Side-chain changes in a minibinder against a GntR family transcriptional regulator

The starting design is a helical minibinder of 71 residues, modelled against a GntR family transcriptional regulator from Eubacteriales (the target sequence may be just one domain). It sits with its first helix, its fourth helix and the loop leading into the fourth facing the target.

Target: MNIEFNSREPLYVQIISHIKKEVICGNLNYGDVIPSRRELAEELEVNPNTVQRAYKEMESLNMIKTERNSLSTIAIDEEYMKIIKREYIEENFKLFRDSMKAIKVPKEELIELIKMEY

Starting design: SYEEALRVLLDYFDPESQVDVRALLARFASGEVSAAEATEEFREFLDRKLPGNTPKEKRIIVESFQDVMAN

Folding the sequences together gives this model.
Amino acid sequence: MNIEFNSREPLYVQIISHIKKEVICGNLNYGDVIPSRRELAEELEVNPNTVQRAYKEMESLNMIKTERNSLSTIAIDEEYMKIIKREYIEENFKLFRDSMKAIKVPKEELIELIKMEY
Amino acid sequence: SYEEALRVLLDYFDPESQVDVRALLARFASGEVSAAEATEEFREFLDRKLPGNTPKEKRIIVESFQDVMAN
């Protein structure tokens, strides 16, 4: 797992966001095993407490589950994935829309860009 | 924004340490210390308060502090 961390969000939030993206894009699926907290902290070069915070938050959000004496697995099913994907699309579109409105880009110009570049 | 950057920065610290971070930022805002001086004081503070954090994490946390000063 490789994450390019930025300074604009807490590190544990960025770990959670990465897992969400991996599920949305199909690289992680329901029931897939994710690394142990120690393994991930070593891979990411972060304090184990940062990974622990991310994993506990994901457990509380039902994104992962941990059976007794087992590694954590992805608990995001099809219905939940549809919700997470919709939220991801809406949030990124809002950021794009607000940025473009700030410099007064007309809607028709945006439509043309999408036709040409998407 | 300043408020968003500050929230991200303070999330790394307990409430007592947050007081110290805010005090250092206030000294920067008043002109008592330069950005470079504040950054060095913050690095020393960070090493005392988060000794278990990796150098990579500390660099990111310092960048978060600098983001606050830039707003």

All structures here are computed, and every reported effect on binding comes from a calculation, not an experiment.

On binder helix 1, V8 lies against target R8, E9 and P10, D11 forms a salt bridge with target R53, and Y12 rests on target L11. In the binder's loop, the G52 backbone and N53 hydrogen-bond to target N47, while T54 bonds to the backbone of target E45. On helix 4, K56 bonds to the backbone of target L44, E57 fits among target L11, V46, N47 and T50, I60 covers target F5, S7 and L11, and D67 bonds to target S7.

Changes always refer to binder positions. Each mutant is built on the reference, meaning the best design so far, and its changes carry forward only if it becomes the new reference.

Modelling suggests that with G52S+E57R the binder loses a great deal of affinity. In the reference, E57 hydrogen-bonds to target T50 and the backbone of target N47. Arginine is longer, reverses the charge and cannot accept those bonds, while serine restricts the loop backbone more than glycine. Either could be responsible, and the mutant has no reliable placement to inspect.

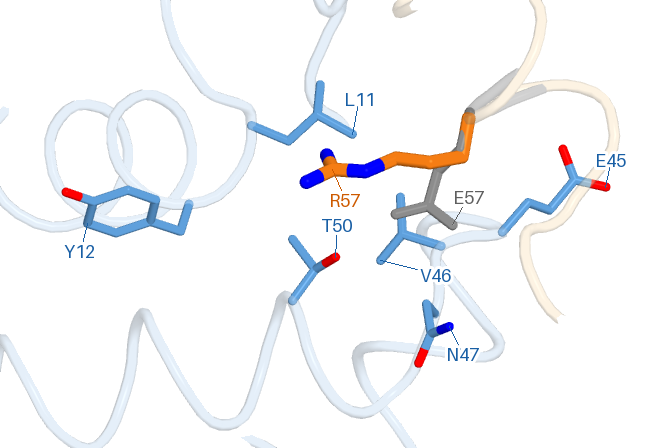
E57R laid onto the earlier design's pose near target L11, V46, N47 and T50, with the old side chain gray, the new one orange and target residues blue. Only one of the repeated predictions is pictured each time, with dashes for its possible hydrogen bonds; only those that persist from model to model count as bonds in the text.

The Y12F+N53A form is predicted to perform worse than the reference. Phenylalanine keeps the ring that rests on target L11 but drops the hydroxyl, and alanine removes the amide that bonds to target N47. The binding mode becomes uncertain, so I can't say which deletion matters.

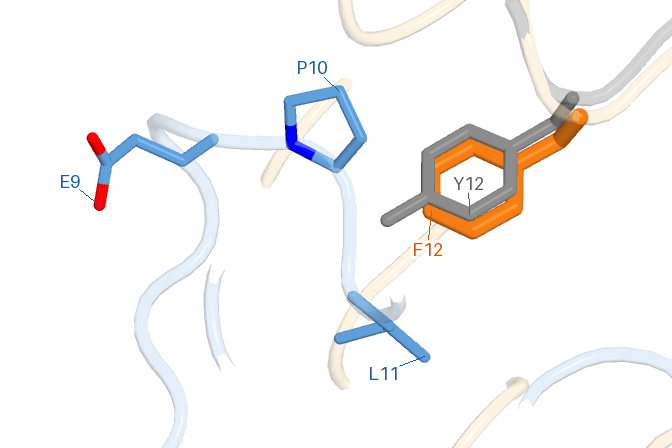
Y12F beside target E9, P10 and L11.

Between the reference and V8N+I60L, the predicted better binder is the reference, by a wide margin. Asparagine puts a polar group where valine lies along target R8 to P10. Leucine is as greasy as isoleucine but branches differently, so it may fit target F5 and L11 less well. No trustworthy complex emerges to test either idea.

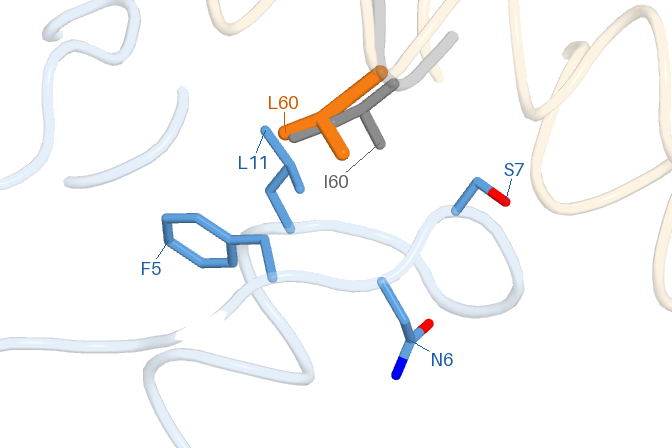
I60L with target F5, N6, S7 and L11.

With I60Q+S64A, the binder likely ranks far below the reference, and its position on the target is unresolved. S64 only grazes target S7, so it has little contact to lose. I suspect the glutamine more, since it brings a polar amide to the hydrophobic surface of target F5 and L11.

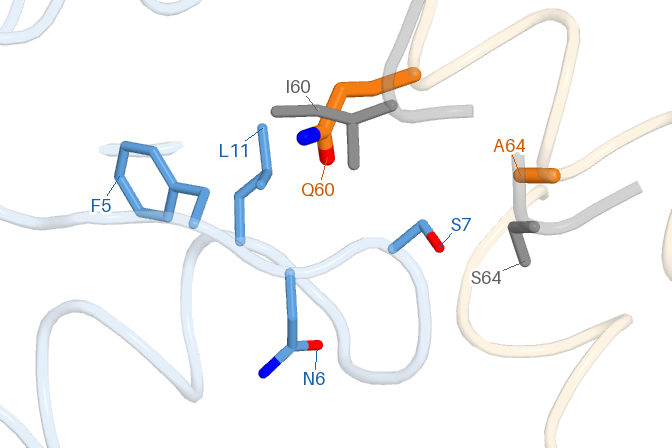
I60Q and S64A near target F5, N6, S7 and L11.

Y12F+K56R+I60F brings a large drop in modelled affinity. Arginine keeps the charge of K56, next to target L44 and E45, but has a broader tip. Phenylalanine at 60 is hydrophobic yet may be too bulky for the space by target F5. With the Y12 hydroxyl also gone and no dependable pose, these causes stay tangled.

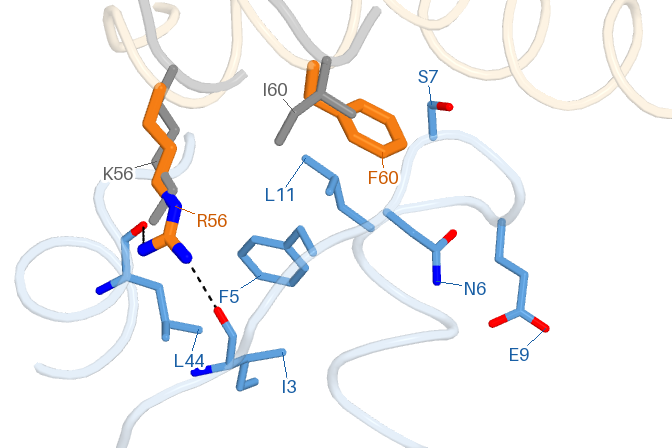
I60F and K56R with target residues including F5, S7, L11 and L44.

Against the target, D11H+G52E+I60M is expected to perform much worse than the reference. Histidine puts a ring beside target R53, glutamate adds bulk and charge where the loop approaches target N47, and methionine replaces a compact branched side chain with a flexible one. The calculation settles on no clear arrangement.

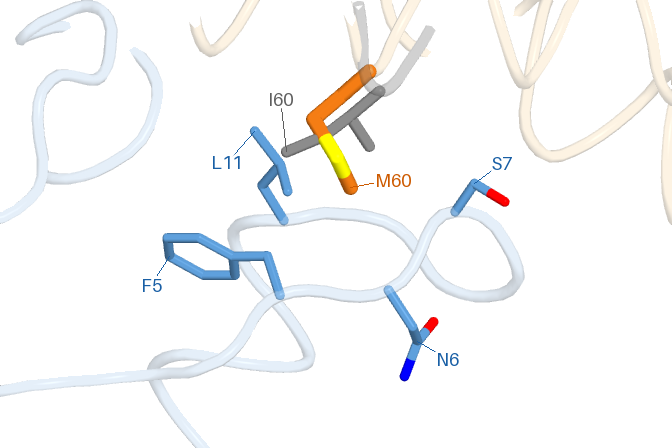
I60M alongside target F5, N6, S7 and L11.

Of the reference and V8Q+Y12V+S64Y, the calculation strongly prefers the reference. Helix 1 loses both its valine against target R8 to P10 and its aromatic ring against target L11, while helix 4 gains a large ring near target S7. Poorer packing and crowding are both plausible, though the mutant's own pose is too uncertain to show them.

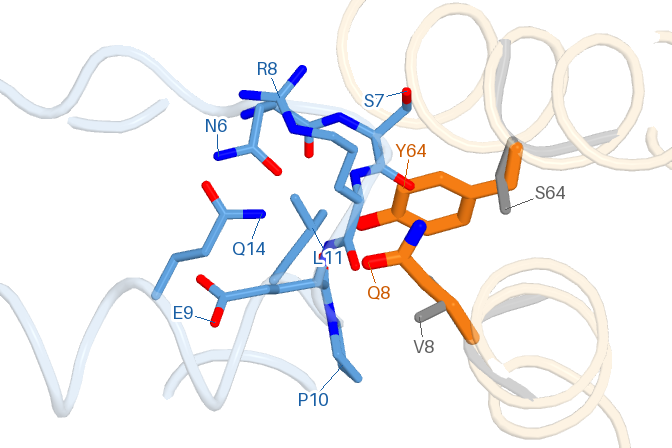
V8Q and S64Y laid onto the earlier design's pose, along target N6 to L11.

D11Y+T54W+E57H likely ranks well below the reference, with no convincing docked structure. Every replacement is a bulky ring. T54 normally fits against target E45 and V46 while bonding to the E45 backbone, and tryptophan would struggle to copy that. Histidine may likewise miss the bonds E57 makes to target N47 and T50, and tyrosine may crowd target R53.

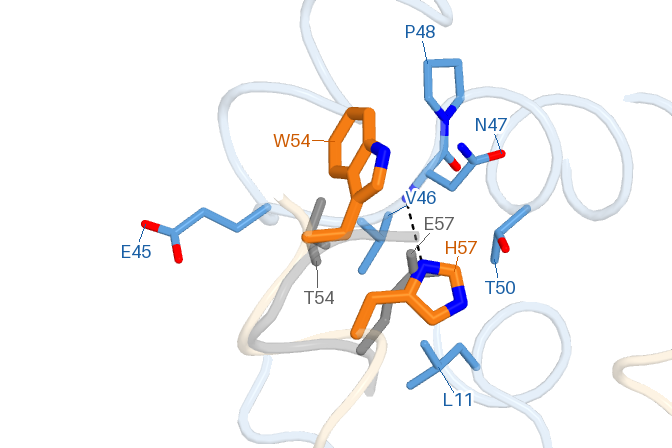
E57H and T54W near target L11, E45, V46, N47 and T50.

Modelling indicates a steep loss of affinity for N53A+E57A+E63A. Alanine is too small to clash, so this looks like a loss of useful contacts, although no firm pose confirms it. E63 hardly reaches target S7, and N53 bonds only to target N47. E57, which both packs and hydrogen-bonds, is my main suspect.

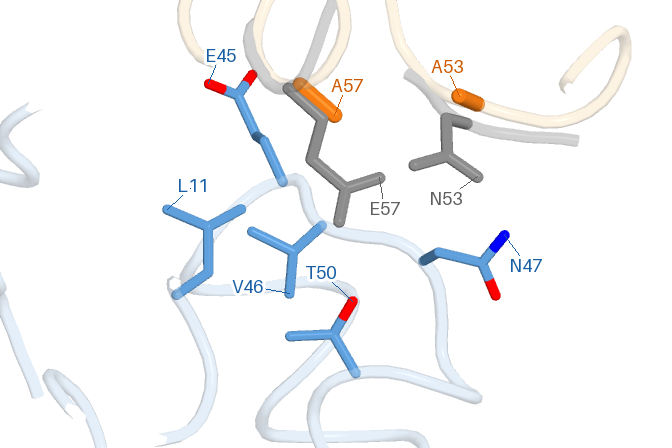
E57A and N53A laid onto the earlier design's pose, with target L11, V46, N47 and T50.

The D11N+I60A form comes out far worse than the reference in the predictions, and cannot be placed reliably. Asparagine keeps roughly the shape of the aspartate by target R53 without its charge. Alanine removes most of the side chain covering target F5 and L11, which probably leaves a gap in the interface.

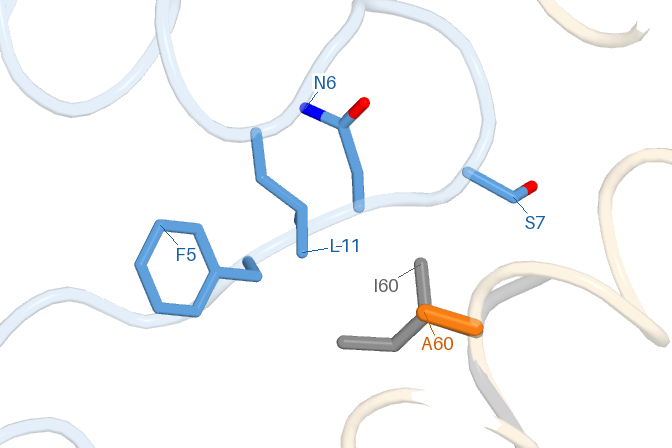
I60A laid onto the earlier design's pose, facing target F5, N6, S7 and L11.

Set D11P+E57R against the reference, and the expected better binder is the reference, by a long way. Proline lacks the backbone NH a helix uses and may distort helix 1 near target R53. Arginine again displaces the carboxylate at target N47 and T50. Both E57R mutants lack a credible pose, though neither tests that change alone.

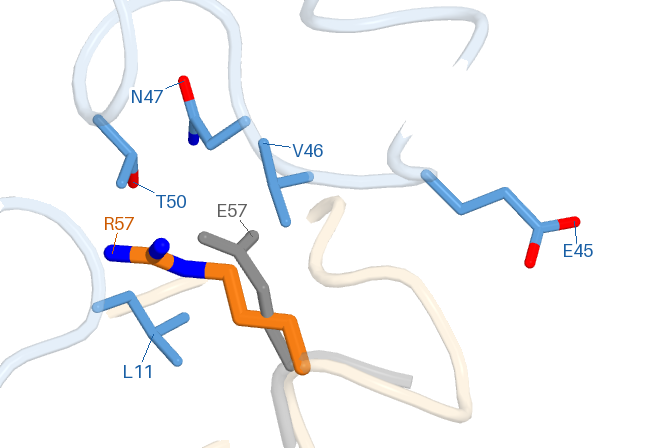
E57R laid onto the earlier design's pose, among target L11, V46, N47 and T50.

With K56F+E63R, the binder likely ranks far beneath the reference. A rigid ring replaces the flexible lysine by target L44 and E45, and the charge flips at a position that just brushes target S7. The ring may fit badly, but the old contacts don't explain a loss this large and the new ones are undetermined.

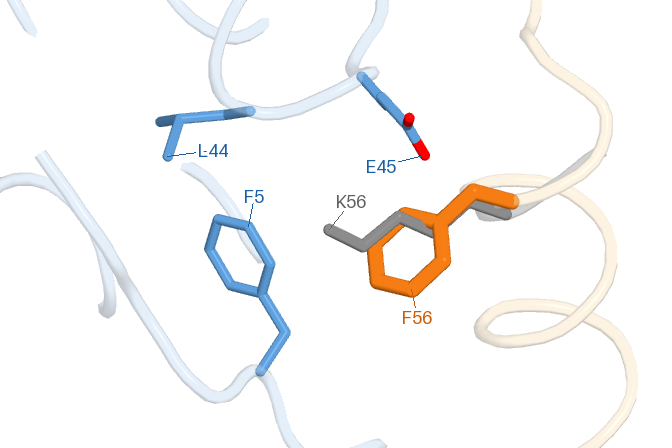
K56F near target F5, L44 and E45.

I60F+S64A sharply lowers the computed affinity and leaves the binding mode in doubt. I60F has now fared badly with different partners, and so has S64A. Since S64 makes so little contact with target S7, the simpler inference is that the space by target F5 and L11 doesn't suit an aromatic ring.

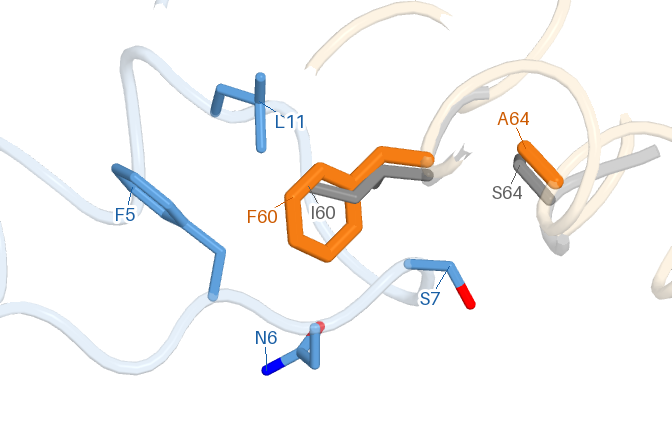
I60F and S64A with target F5, N6, S7 and L11.

E57N+I60Q is predicted to perform much worse than the reference. Asparagine is shorter than glutamate and neutral, so it may not reach target N47 and T50, while glutamine makes position 60 polar. Both original side chains touch target L11, and disturbing them together may be why no well-defined complex appears.

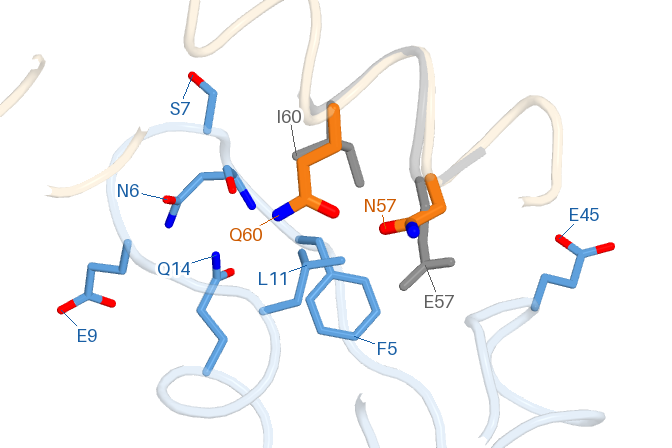
E57N and I60Q laid onto the earlier design's pose, with target residues including F5, S7, L11 and E45.

Of the reference and K56L+S64T, the predicted better binder is the mutant, which becomes the reference. L56 gives up the lysine's bond to the target L44 backbone but stays against target E45 and now reaches target F5. T64 hydrogen-bonds to the backbone of target S7, which serine only grazed. Elsewhere, binder Y12 gains a bond to the target L11 backbone, and I60 adds contact with target N6.

Leucine plausibly extends the hydrophobic contact around target F5 without the bulk of phenylalanine, and threonine's methyl may help orient its hydroxyl. The two arrive together, so they share the credit.

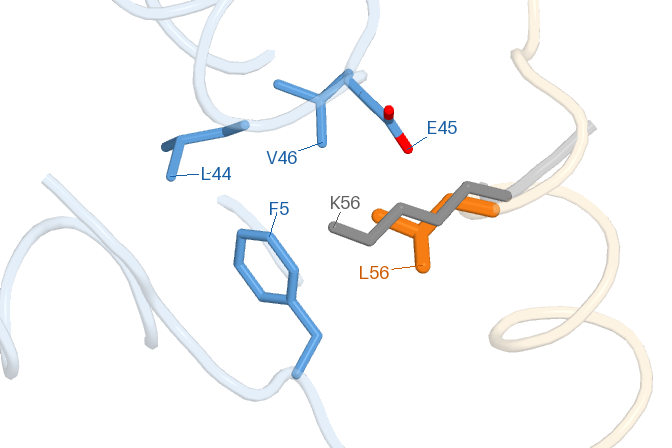
K56L with target F5, L44, E45 and V46.

With D11S+D67N, the binder likely ranks above this reference, and these changes carry forward too. Like the aspartate before it, S11 touches target P10, but the salt bridge to target R53 gives way to a hydrogen bond from the binder's backbone. N67 keeps the bond to target S7. The salt bridge thus appears dispensable, and both changes remove negative charge, but the contacts don't make clear where the gain comes from.

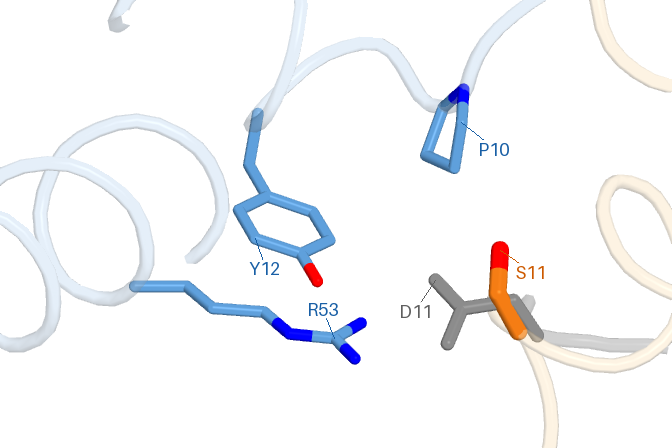
D11S near target P10, Y12 and R53.

Modelling suggests that V8L+N53D costs much of the affinity, and the pose is no longer dependable. Leucine preserves the hydrophobic character of V8 but may be too long for its place against target R8 to P10. Aspartate puts a negative charge beside target N47 and close to binder E57, which could be unfavorable in itself.

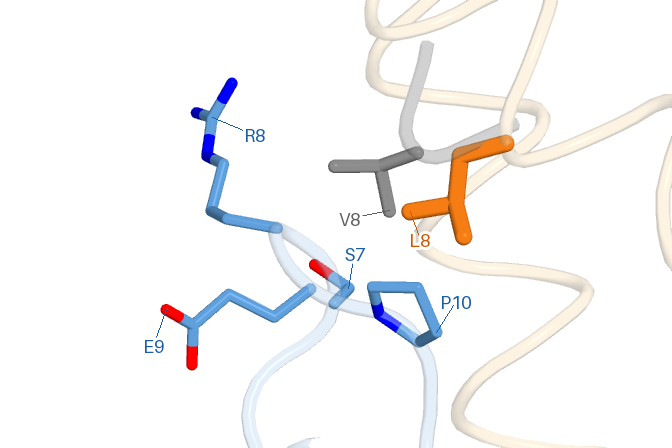
V8L against target S7, R8, E9 and P10.

The V8M+I60R form is expected to perform far worse than the reference. Methionine again lengthens the side chain facing target R8 to P10, and arginine brings a long, charged group to the patch around target F5 and L11. Either is a plausible misfit, and the model offers no secure placement to separate them.

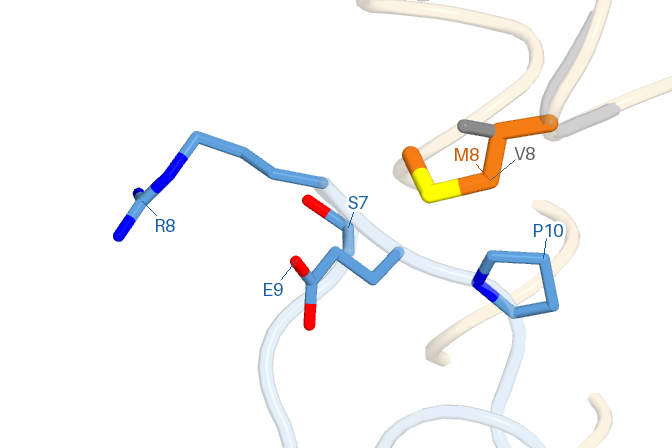
V8M laid onto the earlier design's pose, beside target S7, R8, E9 and P10.

Between the reference and E16D+F45L+N53A, the prediction favors the mutant, so it becomes the reference. Binder positions 16, in helix 2, and 45, in helix 3, make no lasting target contact before or after. A53 loses the hydrogen bond to target N47 and only skims it. The contacts don't explain the gain, which might come from a small adjustment in the binder's fold. N53A is evidently tolerated here, which points toward its partners in the earlier losses, though the background differs.

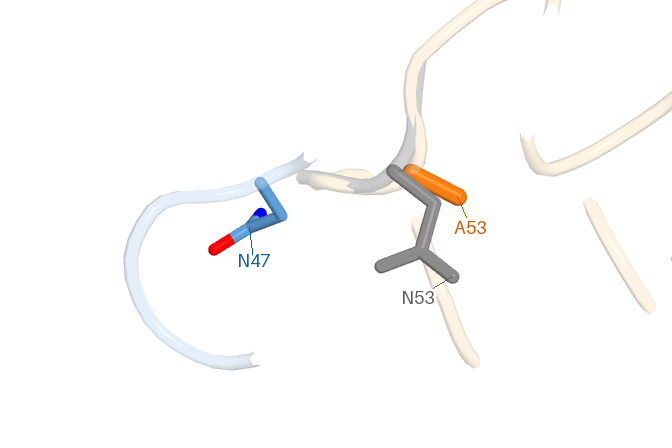
N53A next to target N47.

That mutant is the best design overall. It carries D11S+E16D+F45L+N53A+K56L+S64T+D67N, has a confidently modelled interface, and is predicted to bind far better than the starting design.

Final design: SYEEALRVLLSYFDPDSQVDVRALLARFASGEVSAAEATEEFRELLDRKLPGATPLEKRIIVETFQNVMAN

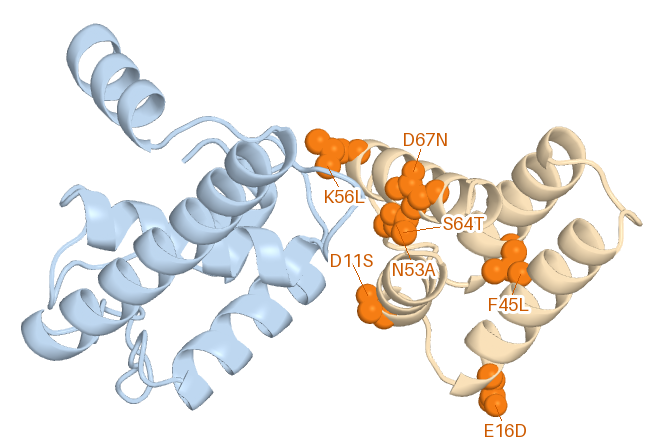
The whole final complex, with the target pale blue, the binder pale orange and side chains that differ from the start as orange spheres.

So what does this target want? The predictions favor compact aliphatic side chains along its N-terminal stretch: binder V8 against target R8 to P10, I60 over target F5, N6, S7 and L11, and L56 beside target F5. Every mutant replacing V8 or I60 fares much worse, even with leucine, so shape appears to matter as well as hydrophobicity. Tyrosine is favored at binder position 12, where it both rests on target L11 and bonds to its backbone.

Around the target's E45 to T50 segment, the predictions favor glutamate at 57 to bond with target N47 and T50, threonine at 54 to bond with the target E45 backbone, and glycine at 52. Small neutral polar residues suit the edges, with T64 and N67 at target S7 and S11 at target R53. The original salt bridge and the side-chain bonds from binder positions 53 and 56 all appear expendable.

The things to avoid, as far as the predictions go, are polar or longer residues at 8, nearly any departure from isoleucine at 60 or glutamate at 57, new rings at 11, 54, 56 or 64, and proline in helix 1. Every mutant combines changes, so these preferences are inferences, firmest at 8, 57 and 60, where many different replacements point the same way.